The target was the SMC-Scp complex subunit ScpB from Thermotogaceae.

Target sequence: MNLRAVVEALIFASRGMTLKKLSHLLKVKEEELLQVIKEIEKDYLREEHGVELRKLGDVYRFYTKPQYAQFVMSVTSLRTVKLTSSQLEIVAAIILNGPLTIAAINEVRGKESSHLVRALHKAGVLTRKKKAGKYLYDLSRSFRDMIAIESVLGQEAEHTIIPSS

Starting minibinder sequence: SEAVVRRILREVAAKLQLILDGKAGEENALTLVFTREEAEETIREAKRIYKSLSPEKKFAAAVLMSDLKRMLRMMSPEDKYIILTFR

In silico complex, binder last:
Amino acid sequence: MNLRAVVEALIFASRGMTLKKLSHLLKVKEEELLQVIKEIEKDYLREEHGVELRKLGDVYRFYTKPQYAQFVMSVTSLRTVKLTSSQLEIVAAIILNGPLTIAAINEVRGKESSHLVRALHKAGVLTRKKKAGKYLYDLSRSFRDMIAIESVLGQEAEHTIIPSS
Amino acid sequence: SEAVVRRILREVAAKLQLILDGKAGEENALTLVFTREEAEETIREAKRIYKSLSPEKKFAAAVLMSDLKRMLRMMSPEDKYIILTFR
């Protein structure tokens, strides 16, 4: 078994790997896996590679190198959401304010919204529940999952923020 | 530090606009790192400019603020950074 190749493949194919997960999968001690990972990391520092291996928190994952961010941004997206500008504004209001009635949405937007809210509900973007004789609209779970940003907490950080230049 | 916060918000807004336009196909490598204080300041600045944003940018700002607020609530004393990865 080519251990380095297997580790590289598992990290590439996943949303990231910890030493603990790799050790469990491969039946290899974490100390040995750490050495292999350091070798992979060093190799990907070479300029001919457009990606690098990074550790964020406890997770090792491949990322595109920061100097290529302009190119990468031109072809990447979080998700294509086919909502109109007015529908996006309604969704934004609910994200910021929590569940809202149609009347509250109208107040936040300064515009009549009942048709758009009902269309968003019918489309599965919003759910509703009745409270005190009126419907409160909130994001459906599926839509919330669709728009979620991938985020983690960590004790270590790499300053790989892409400059705006 | 207002200049720093404005720059961060400008960069995040530009990136989120690109993502919302559907131009990102696969993985992106953009990672944003915030301390607690930086996340709080980003939320304040996003709130300050919110009304002037286009609907698409309001959506992006709302998602960002919601995520940063969630992460701030989850932070323990051992956590130093909030790390957002845009895909």

All structures and changes in binding described here were computational predictions, and none was measured in the lab.

## Round 1: E27K

Binding was evaluated for E27K, which was predicted to hurt it badly. In the starting design, Glu27 sat in a binder loop and formed a salt bridge with the target's Arg61. With lysine there, the binder could not be placed reliably on the target. Reversing the charge probably turned an attraction into a repulsion. The starting design remained the running best.

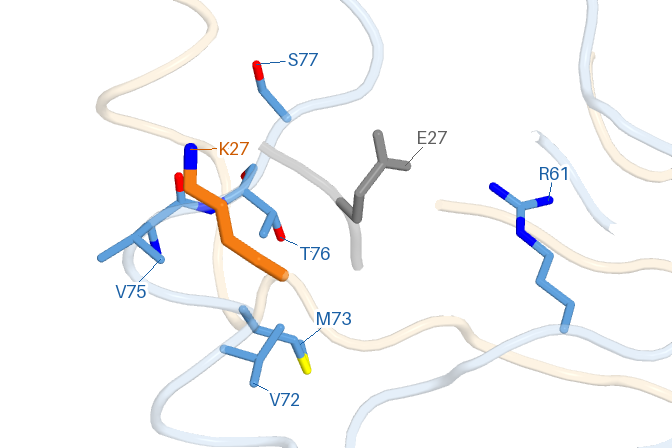
E27K overlaid on the earlier pose, with the old side chain in gray, the new one in orange and target residues, including Arg61, Met73 and Thr76, in blue. Each close-up shows one of several predicted models, with close polar atoms joined by dashes; only those that persist from model to model count as bonds in the text.

## Round 2: R87Q

With R87Q, the binder was predicted to hold the target far less firmly. Arg87, the binder's last residue, had rested against the target's Glu150 and formed a salt bridge with it, while also lying near the target's Arg15 and Arg61. Glutamine removed the positive charge, and no dependable complex emerged. The attraction to Glu150 may have been worth more than any relief from the nearby like charges. Arg87 was retained.

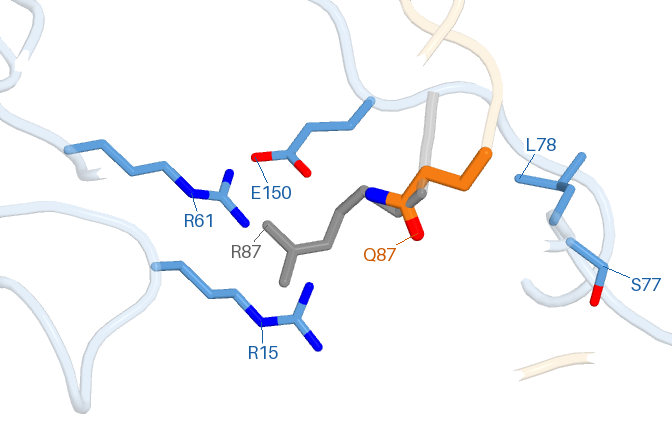
R87Q on the earlier pose, with target residues Arg15, Arg61 and Glu150.

## Round 3: A62M

When introduced into the binder, A62M severely impaired modelled binding. Ala62, in the binder's third helix, had nestled against Ala92, Ile95 and Leu96 on a target helix. Methionine matched the nonpolar character of that patch, yet the variant had no well-defined binding position. The likely problem was size, since closely packed helices leave little room for a long side chain. The substitution was dropped.

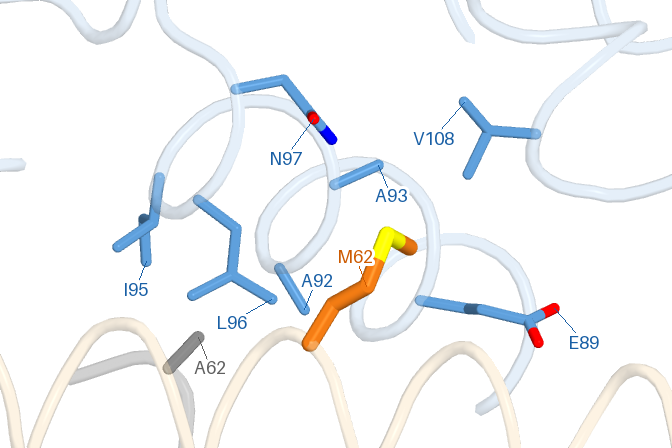
A62M on the earlier pose, beside the target's Ala92, Ile95 and Leu96.

## Round 4: R70T

In terms of predicted binding, R70T made the binder far inferior to the running best. Arg70 had reached from the binder's third helix to hydrogen-bond with the target's Ser151. Threonine was probably too short to span that gap, and its branched side chain is also less favorable in a helix. Without a trustworthy structure of the complex, these explanations could not be separated. Arg70 stayed.

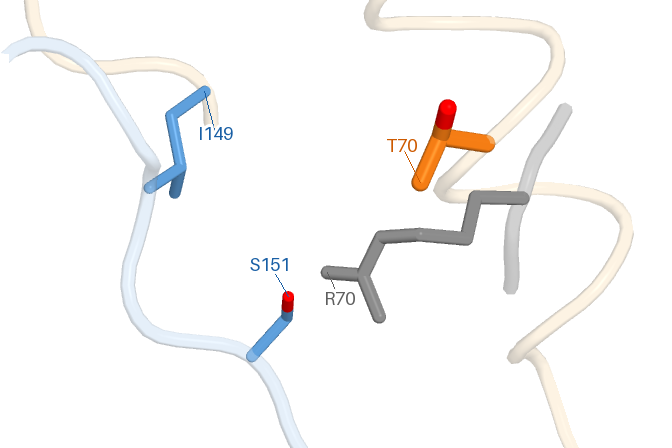
R70T on the earlier pose, with target residues Ile149 and Ser151.

## Round 5: E27Q

By the model's reckoning, the E27Q variant was a much weaker binder than the running best. Glutamine preserved the approximate size of the binder's Glu27 but could not form its salt bridge with the target's Arg61, and the binder's placement again became uncertain. Together with E27K, this suggested that losing the negative charge was damaging even without added repulsion. Glutamate was kept.

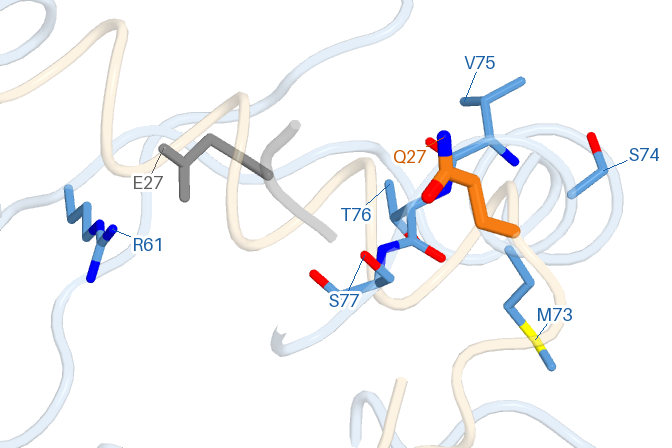
E27Q on the earlier pose, near the target's Arg61, Thr76 and Ser77.

## Round 6: L18K

The L18K variant was predicted to bind the target far worse. Leu18, in the binder's first helix, had made a hydrophobic contact with the target's Met73. The lysine variant yielded no convincing arrangement of the two chains, plausibly because a charged group is costly to bury against a nonpolar side chain. The running best did not change.

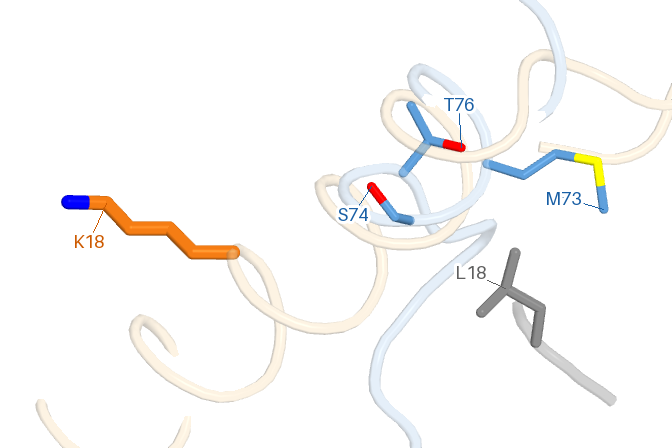
L18K on the earlier pose, with target residues Met73, Ser74 and Thr76.

## Round 7: F59D

Binding was computed for F59D, which hurt it severely. Phe59, in the binder's third helix, had covered a hydrophobic patch formed by the target's Leu88, Val91, Ile95 and Ile147. With aspartate, the model found no reliable way to dock the binder. The substitution presumably both gave up the ring's packing and pointed a charge at a surface unable to compensate for it. It was discarded.

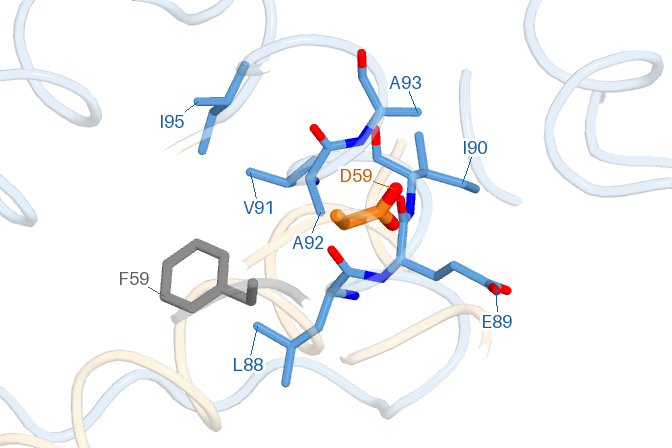
F59D on the earlier pose, facing the target's Leu88, Val91 and Ile95.

## Round 8: A62I

With A62I, the modelled binder held the target less firmly. Isoleucine still touched the target's Ala92, Ile95 and Leu96, but the binder moved. Its Tyr50 and Met65 came away from the target's Leu96, and its Asp67 lost a hydrogen bond to the target's Ser151. In exchange, binder Ile19 met target Met146 and Ile147, and binder Leu20 met target Phe143.

As with methionine, extra bulk seemed to disturb the close fit between the helices, although the penalty was smaller here. Ala62 was retained.

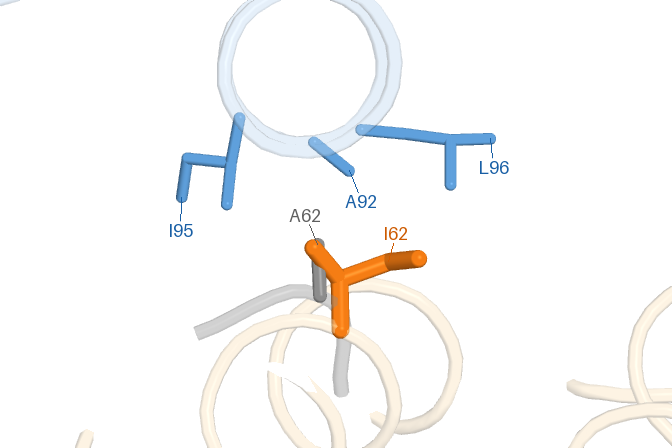
A62I with the old binder overlaid on the new pose, beside target residues Ala92, Ile95 and Leu96.

## Round 9: F59R

Introducing F59R greatly impaired predicted binding. Arginine replaced the binder ring that had lain against the target's Leu88, Val91, Ile95 and Ile147, and no credible complex resulted. A short acidic residue and a long basic one had now both fared poorly, which suggested that the patch needed a nonpolar partner. The starting design was still the running best.

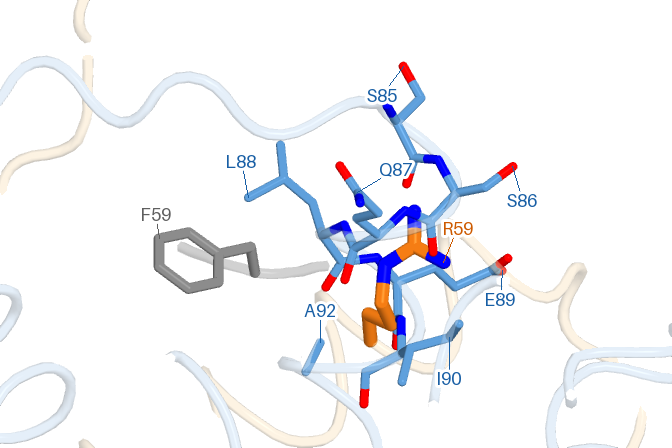
F59R on the earlier pose, near the target's Leu88, Glu89 and Ala92.

## Round 10: A24G

In terms of computed binding, A24G made the binder superior to the running best. Ala24, in the loop after the binder's first helix, had made a backbone hydrogen bond to the target's Ser77. Gly24 only grazed the target's Pro66 and Gln67, and the binder settled into a shifted position. New packing joined binder Ile19 to target Met146, binder Leu20 to target Phe143, and binder Lys58 to target Glu89. The hydrogen bond between binder Asp67 and target Ser151 was lost.

Glycine permits backbone conformations that alanine disfavors, so it may have let the first helix seat more comfortably. Similar Ile19 and Leu20 contacts had appeared with A62I, however, so they alone did not explain the gain. A24G was carried forward.

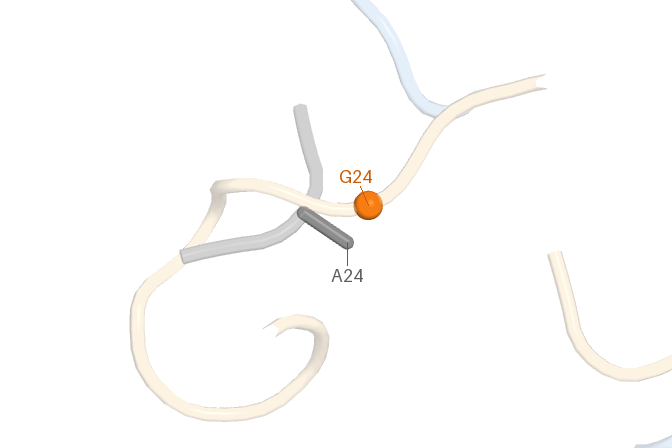
A24G with the old binder overlaid on the new pose and no target residue close enough to be drawn.

## Round 11: F59L

By the model's reckoning, the F59L variant was about as good a binder as the running best. The binder's Phe59 had contacted the target's Leu88, Val91, Ile95, Phe143 and Ile147, whereas leucine lay against only the target's Val91 and Ala92. Given the losses with aspartate and arginine, nonpolar character appeared to matter more here than an aromatic ring or full coverage of the patch. The substitution was not adopted.

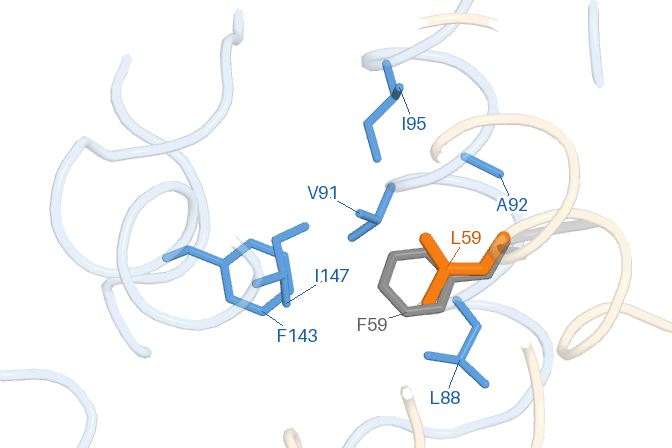
F59L among target residues Leu88, Val91, Ala92, Ile95, Phe143 and Ile147.

## Round 12: D79E

The D79E variant was expected to bind the target about as well as the running best. Asp79, in the loop before the binder's second strand, had leaned on the target's Leu153, and glutamate did the same. With charge and contact both preserved, the extra length apparently mattered little. Asp79 stayed in place.

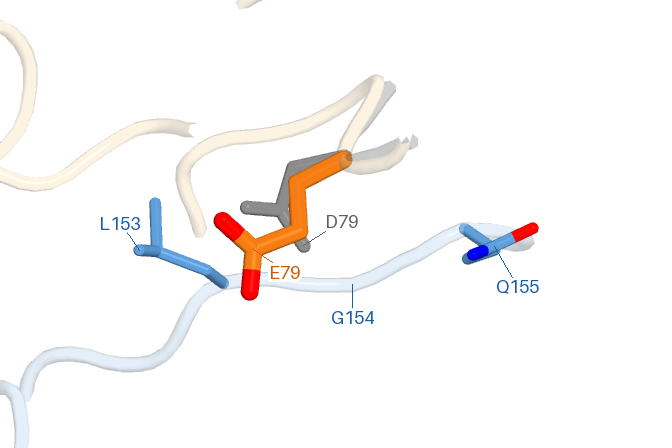
D79E beside the target's Leu153, Gly154 and Gln155.

## Round 13: F34Y

Binding was evaluated for F34Y, which was predicted to help it. Phe34, in the binder's first strand, had packed against the target's Ile162, while tyrosine merely brushed the target's Pro163. Elsewhere, binder Leu20 gained a backbone-to-backbone hydrogen bond with target Val81, and binder Asp67 recovered its bond to target Ser151. The binder's Met71 and Met74 lost contact with the target's Gly57, and Met74 also left the target's Asp58.

The benefit may have come from those hydrogen bonds, although the contacts did not show how the added hydroxyl promoted them. A24G+F34Y became the running best.

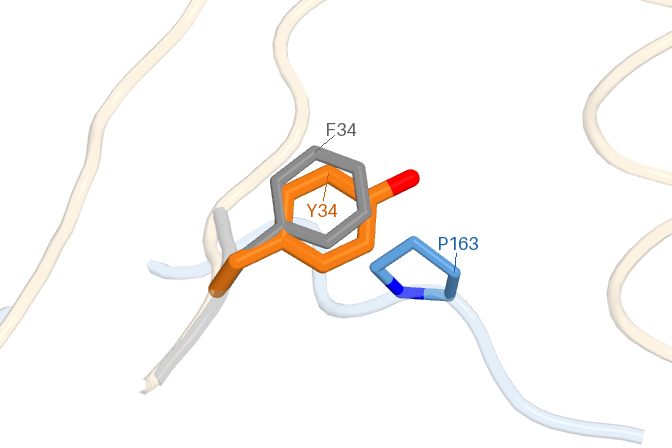
F34Y with the old binder overlaid on the new pose, near target residue Pro163.

## Round 14: T31V

With T31V, the binder was computed to hold the target less firmly. Thr31, in the binder's first strand, had made only glancing contact with the target's Ile161, and valine had no consistent target partner. The hydrogen bonds from binder Leu20 and Asp67 to target Val81 and Ser151, respectively, disappeared. Binder Asp21 and Gly24 gained backbone hydrogen bonds to target Gln70 and Gln67, respectively, and binder Met71 returned to target Gly57.

The effect of removing the hydroxyl therefore looked indirect, with the new contacts apparently failing to make up for those lost. Thr31 was kept.

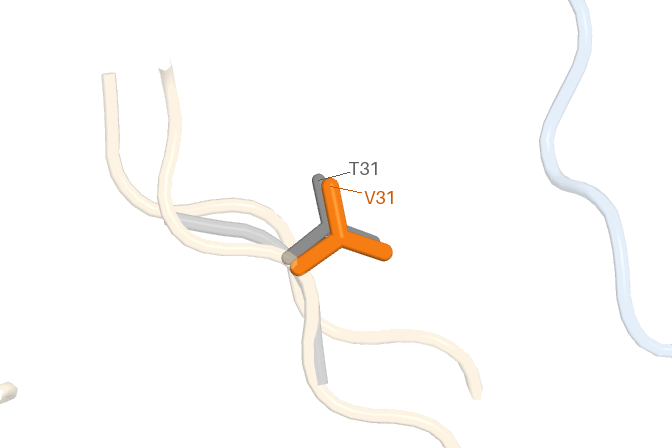
T31V with the old binder overlaid on the new pose and no target residue near enough to show.

## Round 15: V63A

When introduced into the running best, V63A sharply impaired predicted binding. Val63, in the binder's third helix, had rested on the target's Ile149, a residue also contacted by the binder's second strand. The alanine variant could not be positioned with any certainty. Trimming the side chain probably left a gap in this hydrophobic cluster, and the substitution was dropped.

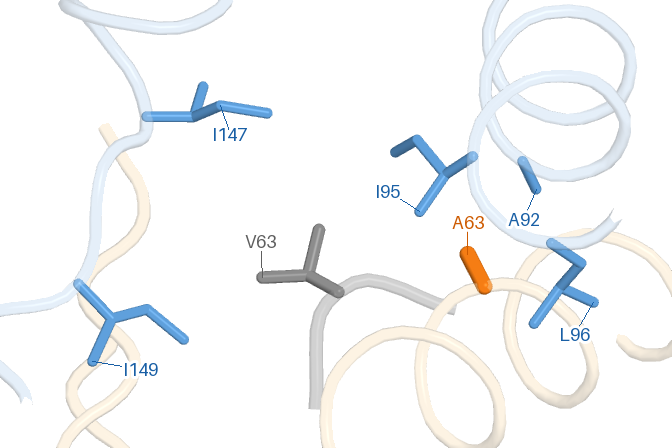
V63A on the earlier pose, with the target's Ile95, Ile147 and Ile149.

## Round 16: A62E

In terms of modelled binding, A62E left the binder far inferior to the running best. The binder's Ala62 had still been tucked against the target's Ala92, Ile95 and Leu96, and glutamate gave no reliable bound structure. It likely added the cost of a buried charge to the crowding inferred for methionine and isoleucine. Alanine remained.

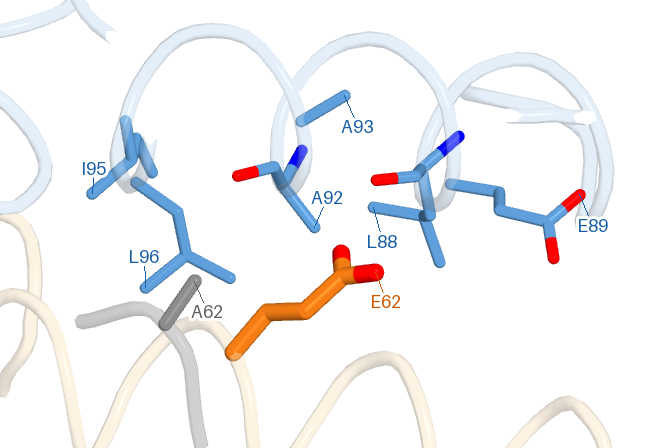
A62E on the earlier pose, with target residues Glu89, Ala92, Ile95 and Leu96.

## Round 17: E78N

By the model's estimate, the E78N variant was roughly as good a binder as the running best. Glu78, in a binder loop, had only skimmed the target's Gln155, and asparagine made similarly faint contact with the target's Lys20 and Gln155. The negative charge seemed to contribute little at this edge of the interface. The substitution was not carried forward.

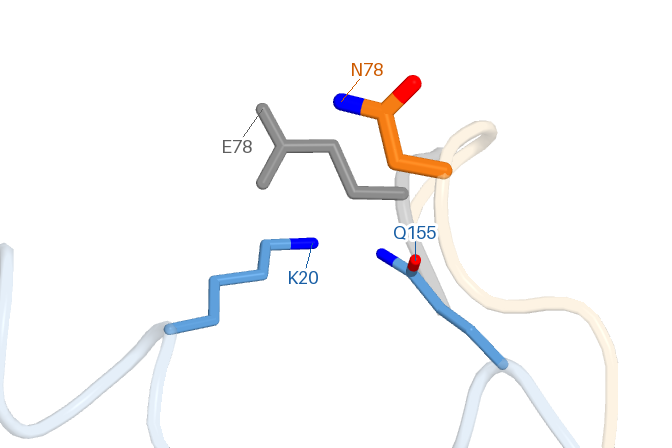
E78N near the target's Lys20 and Gln155.

## Round 18: I83K

The I83K variant was predicted to bind the target worse. Ile83, in the binder's second strand, had engaged the target's Val152 through both backbone hydrogen bonding and side-chain packing. Lysine kept the backbone pairing but lost the packing. Binder Leu20 and Asp67 also lost their hydrogen bonds to target Val81 and Ser151, and binder Tyr81 came off target Gln155. Binder Met71 and Met74 regained contact with target Gly57, and Met74 with target Asp58.

The strand pairing thus appeared to benefit from a hydrophobic side chain here, although the distant changes may also have contributed. Ile83 was retained.

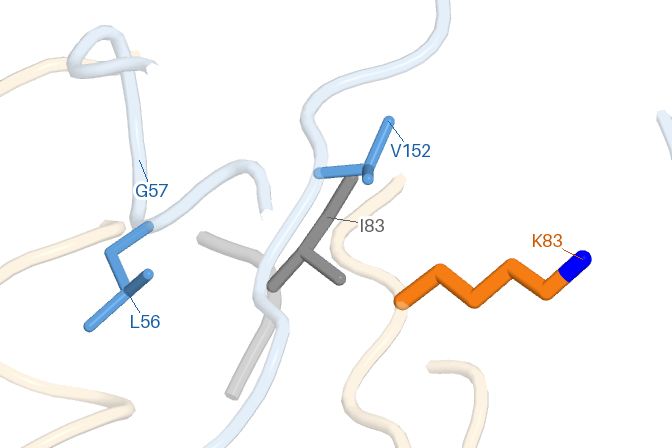
I83K with target residues Leu56, Gly57 and Val152.

## The resulting design

The best design overall was A24G+F34Y. It was predicted to bind far better than the starting design, and its interface was modelled with confidence.

Final sequence: SEAVVRRILREVAAKLQLILDGKGGEENALTLVYTREEAEETIREAKRIYKSLSPEKKFAAAVLMSDLKRMLRMMSPEDKYIILTFR

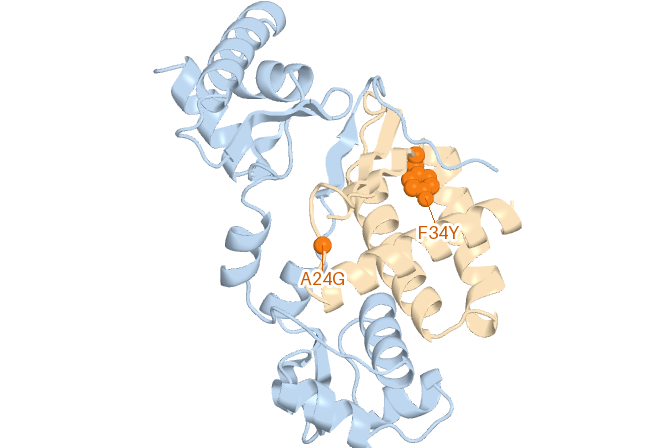
The whole final complex, with the target in pale blue, the binder in pale orange and the substituted residues Gly24 and Tyr34 as orange spheres.

## What the target wanted from a binder

The predictions favored a binder helix with a closely fitted nonpolar face. Binder position 59 needed a hydrophobic side chain near the target's Val91, with phenylalanine and leucine serving about equally. Position 62 did best with a small alanine against the target's Ala92, Ile95 and Leu96, while position 63 needed more bulk than alanine against the target's Ile149, which valine supplied.

They also favored a binder strand paired with the target's, joining the backbones of binder Lys80, Tyr81, Ile83 and Thr85 to target Gly154, Val152 and Glu150. Isoleucine was preferred to lysine at binder position 83, and arginine to glutamine at position 87, where it formed a salt bridge with the target's Glu150.

The binder's Gly24, Thr31 and Tyr34 were preferred despite little direct contact, probably through their influence on how the binder sat. Its Leu18, Glu27 and Arg70 mattered in the starting pose, but were not among the main final contacts and were not retested. The binder's loop positions 78 and 79 tolerated the mild changes tried.

The predictions argued against placing charge on the hydrophobic contacts, enlarging the binder's Ala62, shrinking its Val63, or neutralizing the side chains that had formed salt bridges with the target's Arg61 and Glu150.